Target, a PqqD family protein (possibly a single domain of it): MVMSTLVFPTRTNVRWDKNENGLITIFQEKKLGSFEKRISKIFGAPTEVKRPLDEMNSALWLLMDGTNNLSQIIAILDDLFAEKIAPAPERISKSIAEFRNLGLVDLVKHP

Starting binder, a 113-residue nanobody numbered sequentially along its chain: DVQLVESGGGLVQPGGSLRLSCAASESIFRTSTLAWYRQGPGEQRELVAVIFIDGDTLYADSVKGRFTISRDNAKNMVYLLMSNLRPEDTAVYYCNRLLSGPWGQGTQVTVSS

Backbone model:
């Protein structure tokens, strides 16, 4: 609880788009070595992974702009989605952990 | 001190439309994510719509497709356009920073046949 007010989940500097329905797609560059990069250029293969987000994760993504702490994010999403994401703290924390594991979100501590 | 002033409420028939306005100070408008909340009779205040500094928006499920939040950066104004109003939309509507107090007086919206 106390740590949840000091931690600001913040999206990294990755490219993303929002469609007219409010759904986010993240474009993440593949972590390729020198050899894989050269192969990709030769064959013209895409160097990005597309990650379309569902409705809840799209809202979460927008809220992770560096201005909201974890407790605030949970409260906002619980208000917006209610029973669709119950239990909200567990589901939201799992989503943030997955974003962290993918290198898409940092947990920034603000003094 | 409250630096957000709500206006535009009134009595409307079901199915009608109404636009609420929120005048914000330049400092709040430039630096804050803003939101509309509402509180119906005997109910807790609930989040209705959010607008980010860059113009992205979020909506509560109960109002999606009927309400539109917008901002006018030149006038430091936030708006809530409410369409296809229902009796359950009857509430005092408040404009504020996201999850912040203090609250203004709000503006009453009454949807009655």
């Amino acid at each position: 609880m106390v740590m949840s007010t000091l931690v600001f989940p913040t999206r990294t500097n990755v490219r993303w788009d929002k469609n007219e329905n409010g759904l986010i797609t993240i474009f993440q560059e593949k972590k390729l070595g020198s050899f894989e990069k050269r192969i990709s250029k030769i064959f013209g293969a895409p160097t990005e992974v597309k990650r379309p987000l569902d409705e809840m994760n799209s809202a979460l993504w927008l809220l992770m702009d560096g201005t909201n702490n974890l407790s605030q994010i949970i409260a906002i999403l619980d208000d917006l989605f209610a029973e669709k994401i119950a239990p909200a703290p567990e589901r939201i924390s799992k989503s943030i952990a997955e974003f962290r594991n993918l290198g898409l979100v940092d947990l920034v501590k603000h003094p | 001190d409250v630096q957000l002033v709500e206006s535009g409420g009134g009595l409307v028939q079901p199915g009608g439309s109404l636009r609420l306005s929120c005048a914000a100070s330049e400092s709040i408008f430039r630096t804050s994510t803003l939101a509309w909340y509402r509180q119906g009779p005997g109910e807790q205040r609930e989040l209705v719509a959010v607008i980010f500094i860059d113009g992205d928006t979020l909506y509560a499920d109960s109002v999606k497709g009927r309400f539109t939040i917008s901002r006018d950066n030149a006038k430091n104004m936030v708006y809530l356009l409410m369409s296809n109003l229902r009796p359950e939309d009857t509430a005092v509507y408040y404009c504020n920073r996201l999850l912040s107090g203090p609250w203004g007086q709000g503006t009453q919206v009454t949807v009655s046949s």

The site was mostly helical, with the target's Ala59, Leu62, Leu63, Ile76 and Leu80 forming a nonpolar surface bordered by polar and charged residues. The binder met it with CDR2, CDR3 and part of its framework. All structures and outcomes here were computed by prediction, and none was measured. Each step made one mutation in the parent sequence, meaning the best design up to that point.

Step 1 was L58M, a variant expected to bind far more weakly than the parent sequence. In CDR2, the binder's Leu58 had rested against the target's Ala59, Leu62, Leu63 and Leu80. Methionine is also nonpolar, but longer and more flexible, and it yielded no reliable complex, suggesting that shape mattered here.

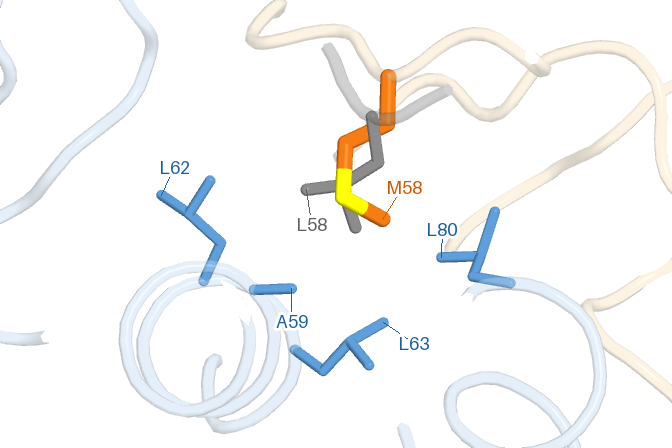
L58M beside the target's Ala59, Leu62, Leu63 and Leu80, with the old side chain gray, the new one orange and target residues blue. Only one of the repeated predictions is pictured each time, with dashes for its possible hydrogen bonds; the text follows the consensus of the predictions, so the two can differ.

In step 2, L58R greatly decreased the binder's predicted affinity. No trustworthy binding mode emerged. Arginine probably suffered from bringing a long, charged side chain into the hydrophobic patch that leucine had covered.

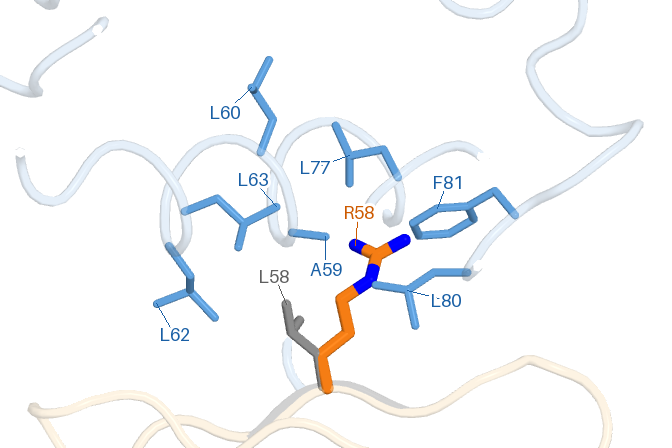
L58R laid onto the earlier design's pose, near the target's Ala59, Leu62, Leu63 and Leu80.

At step 3, the L98F form was modelled as performing much worse than the parent sequence. The binder's Leu98, in CDR3, had leaned on the target's Ile76. With phenylalanine the binder's placement became uncertain, perhaps because the ring needed more room than was available.

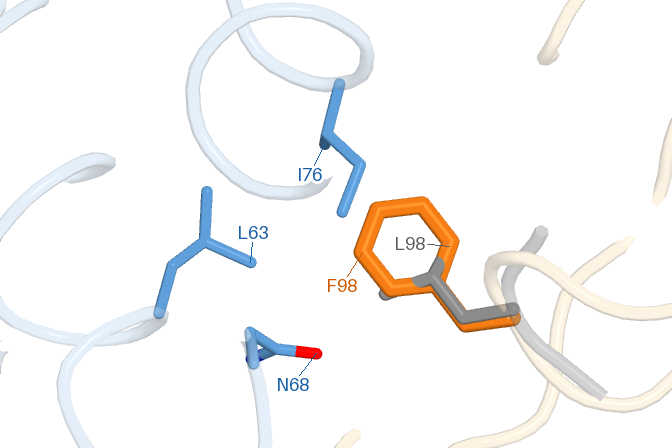
L98F laid onto the earlier design's pose, near the target's Leu63, Asn68 and Ile76.

Step 4 introduced D56G, and the predicted hold on the target loosened. The binder's Asp56, in CDR2, had formed a salt bridge with the target's Lys18 and lain against its Leu62. Glycine has no side chain for either role, and the modelled complex became doubtful.

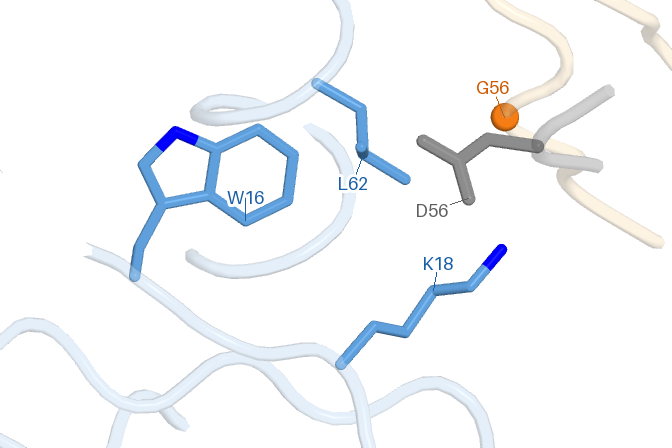
D56G with the target's Trp16, Lys18 and Leu62.

The Y59W variant of step 5 was expected to bind about as tightly as the parent sequence, which was retained. The binder's Tyr59, in CDR2, only grazed the target's Leu80, and tryptophan did the same. The position seemed too peripheral for a larger ring to matter.

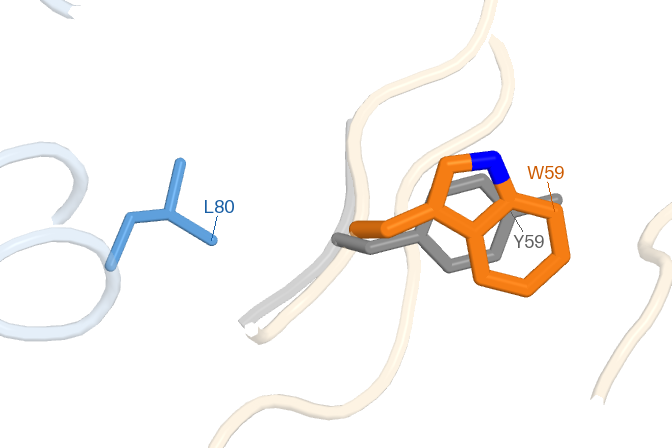
Y59W with the target's Leu80.

In step 6, L58W sharply lowered the computed affinity. Leucine's fit against the target's nonpolar patch gave way to an unresolved binding mode. The broad, rigid indole was probably too bulky for that space.

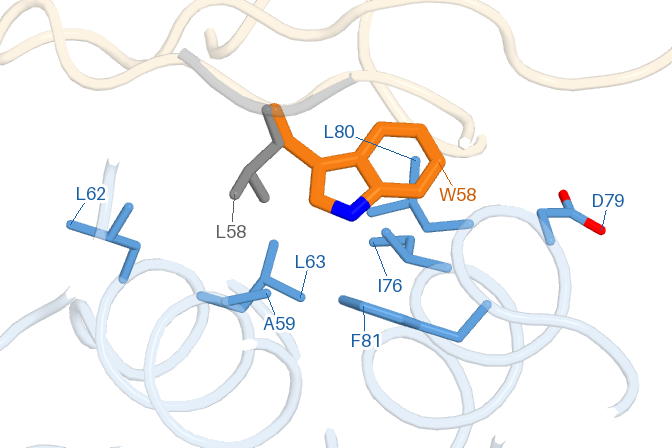
L58W laid onto the earlier design's pose, near the target's Ala59, Leu62, Leu63 and Leu80.

Step 7 gave the F52Y form, predicted to perform far worse than the parent sequence. The binder's Phe52, in CDR2, had nestled against the target's Leu62 and Leu63. Tyrosine adds only a hydroxyl, yet the variant could not be placed with confidence. A polar tip may have been costly beside those leucines.

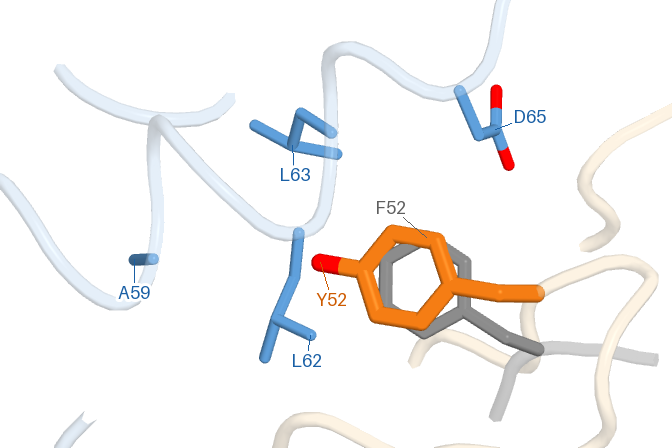
F52Y with the target's Ala59, Leu62, Leu63 and Asp65.

With T33Y in step 8, the modelled hold became much looser. The binder's Thr33, in CDR1, had just brushed the target's loop residues Asp65 and Thr67. Tyrosine left no dependable complex, suggesting that this light contact did not mean there was room for a ring.

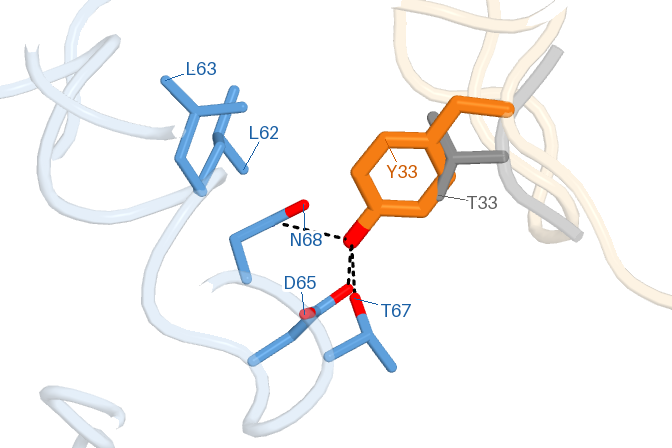
T33Y with the target's Leu62, Leu63, Asp65, Thr67 and Asn68.

For step 9, L58F, one would have expected far weaker binding than from the parent sequence. Phenylalanine preserved the hydrophobic character but gave no convincing arrangement on the target. A flat ring apparently could not stand in for leucine's compact branch.

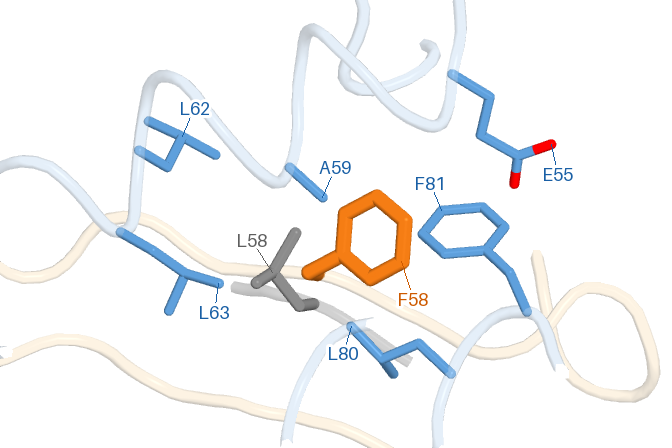
L58F with the target's Ala59, Leu62, Leu63 and Leu80.

In step 10, T57G decreased the predicted affinity. The binder's Thr57, in CDR2, had hydrogen-bonded through its backbone to the target's Lys18. Glycine keeps those backbone atoms, so that contact alone did not explain why the complex became uncertain. Added loop flexibility was one possibility.

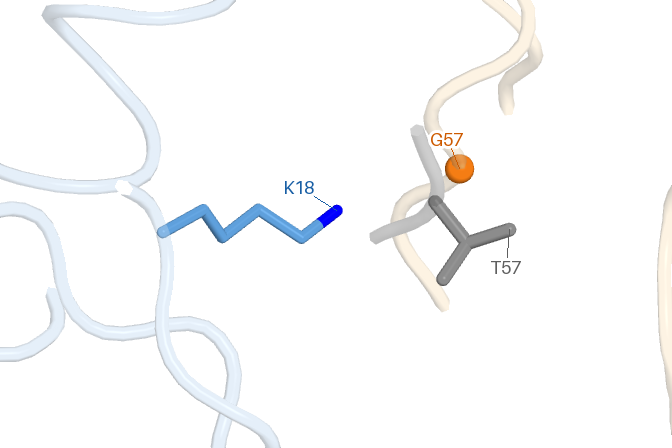
T57G with the target's Lys18.

At step 11, the D56N form was computed to outperform the parent sequence and took its place. The binder's Asn56 gave up the salt bridge to the target's Lys18 but stayed against its Leu62. Taken with the glycine result, this suggested that having a side chain here mattered more than its charge. A neutral amide may sit more comfortably than a carboxylate beside a leucine.

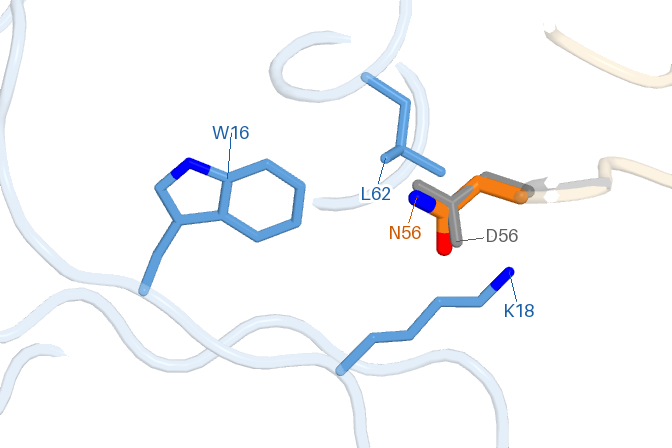
D56N with the target's Trp16, Lys18 and Leu62.

Step 12 repeated L58M, now alongside Asn56, and the predicted hold was looser. This time the complex was well defined, with methionine reaching the same target residues as leucine: Ala59, Leu62, Leu63 and Leu80. However, the binder's framework Leu47 lost touch with the target's Asp79, hinting at a shift in how the surfaces met.

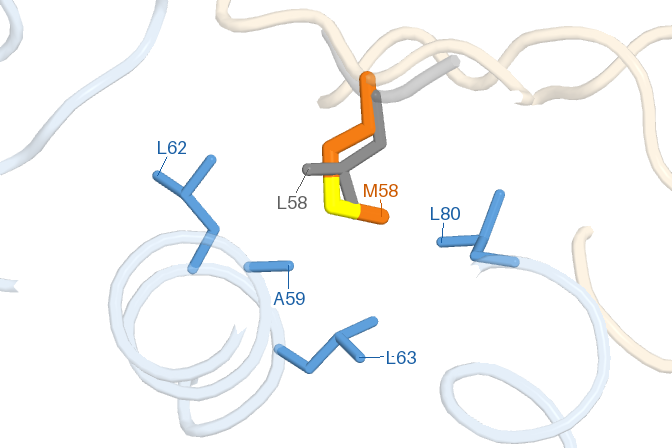
L58M with the target's Ala59, Leu62, Leu63 and Leu80.

The F52W variant of step 13 was expected to bind more weakly than the parent sequence. Tryptophan maintained the contacts with the target's Leu62 and Leu63 and added a hydrogen bond to its Asp65. The binder's Asn56 also settled against the target's Lys18, and the binder's Asp61 made a backbone-to-backbone hydrogen bond with the target's Leu80. These gains did not account for the decline, though they showed that extra contacts need not improve a design.

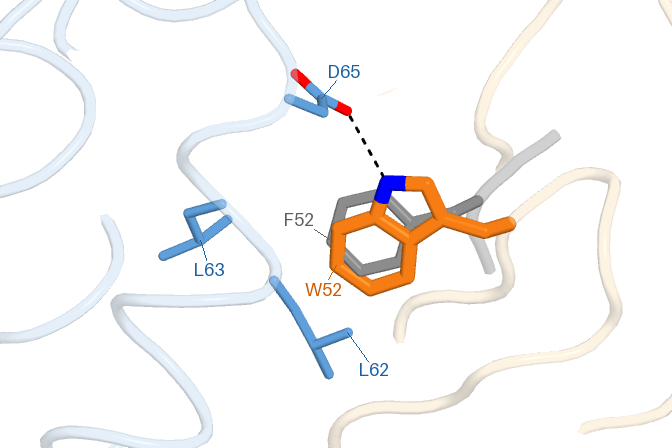
F52W with the target's Leu62, Leu63 and Asp65.

In step 14, L98A increased the modelled affinity and was carried forward with D56N. Alanine still reached the target's Ile76. Elsewhere in the binder, Thr33 gained hydrogen bonds to the target's Thr67 and Asn68, and Leu47 came against the target's Ile76 as Leu99 left it. The smaller side chain probably let the binder seat itself better, consistent with the earlier result for phenylalanine.

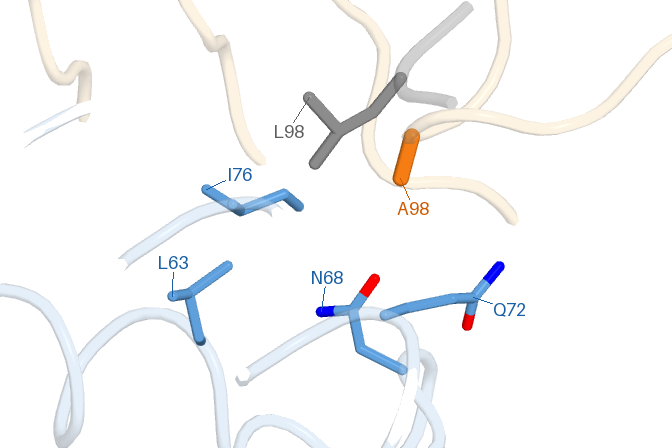
L98A with the target's Leu63, Asn68, Gln72 and Ile76.

At step 15, the L58I form was predicted to do worse than the parent sequence. The binder's Leu58 by then touched the target's Ala59, Leu62 and Leu80, and so did isoleucine. The contacts offered no explanation, although branching nearer the backbone may have made the fit less snug.

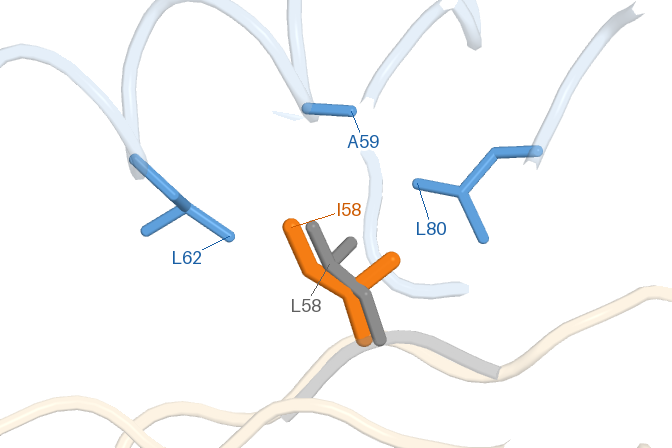
L58I with the target's Ala59, Leu62 and Leu80.

Step 16 returned to L58F, with Asn56 and Ala98 in place, and the computed hold was much looser. Leucine's contacts again gave way to an ill-defined complex. The intervening mutations had apparently made no room for a ring.

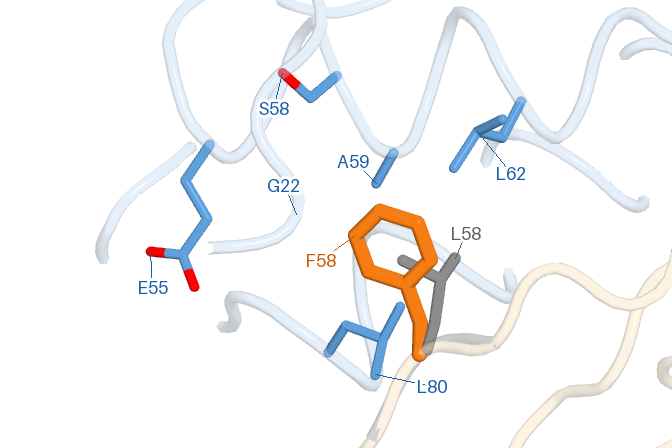
L58F with the target's Glu55, Ala59, Leu62 and Leu80.

The D54Y variant of step 17 was expected to bind far more weakly than the parent sequence. The binder's Asp54, in CDR2, had formed a salt bridge with Arg11 on a target strand. Tyrosine produced no credible placement. It removed the charge and added bulk at once, and either could have been responsible.

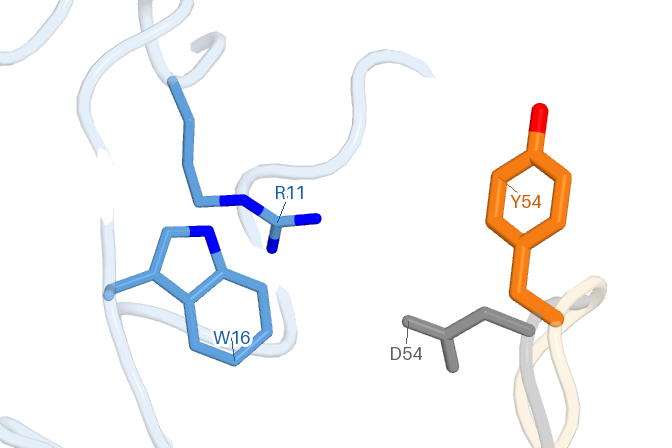
D54Y with the target's Arg11 and Trp16.

In step 18, F52M raised the predicted affinity and was kept. Methionine lay against the target's Leu62 and Leu63 as phenylalanine had, while the binder's Leu58 traded contact with the target's Leu62 for its Leu63. A flexible, nonpolar chain may have adapted to this surface better than any of the rigid rings tried.

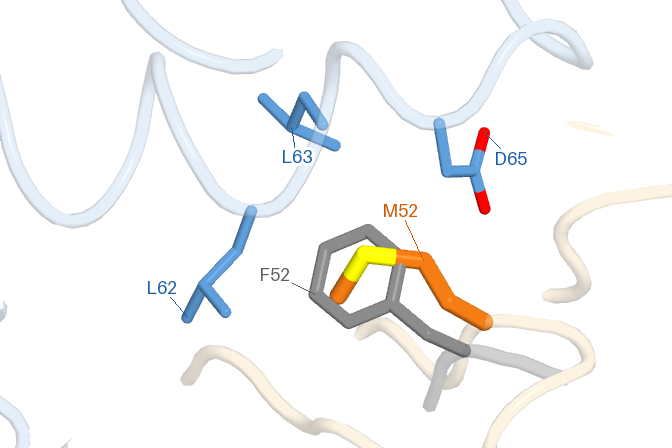
F52M with the target's Leu62, Leu63 and Asp65.

The best design overall combined F52M, D56N and L98A. It had a confidently modelled interface and was predicted to bind far better than the starting nanobody.

Final sequence: DVQLVESGGGLVQPGGSLRLSCAASESIFRTSTLAWYRQGPGEQRELVAVIMIDGNTLYADSVKGRFTISRDNAKNMVYLLMSNLRPEDTAVYYCNRALSGPWGQGTQVTVSS

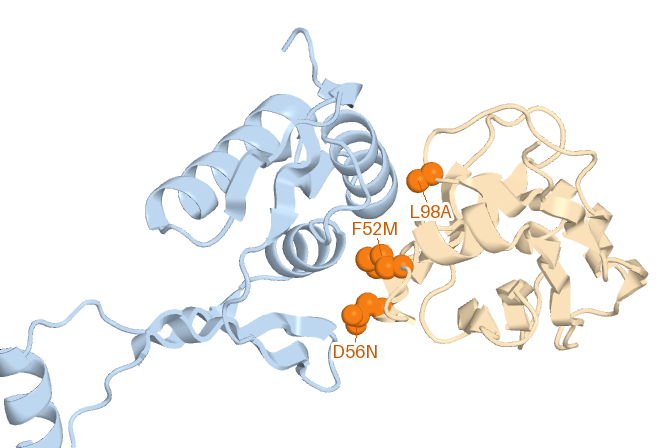
The whole final complex, with the target pale blue, the binder pale orange and the side chains that differ from the start as orange spheres.

The predictions favored a close-fitting, aliphatic cover for the target's nonpolar helical surface. In the binder, that meant leucine at 58 against the target's Ala59, Leu63 and Leu80, methionine at 52 against its Leu62 and Leu63, and a small alanine at 98, which touched its Ile76 and hydrogen-bonded through the backbone to its Gln72. The binder's Leu47 and Leu99, never varied, extended this cover along the target's helix from Ser71 to Leu80.

At the rim, the predictions favored compact polar side chains on the binder: Thr33 for the target's Thr67 and Asn68, Asp54 for its Arg11, and neutral Asn56, which in the final model hydrogen-bonded to its Lys18 while resting on its Leu62. Untested framework salt bridges also persisted, from the binder's Asp61 to the target's Lys84 and from the binder's Lys64 to the target's Glu55, although that glutamate also lay close to the like-charged Asp61. The binder mutations to avoid, on these predictions, were glycine at 56 or 57, aromatic rings at 33, 54 or 98, tyrosine or tryptophan at 52, and every tested replacement of Leu58, even close hydrophobic relatives.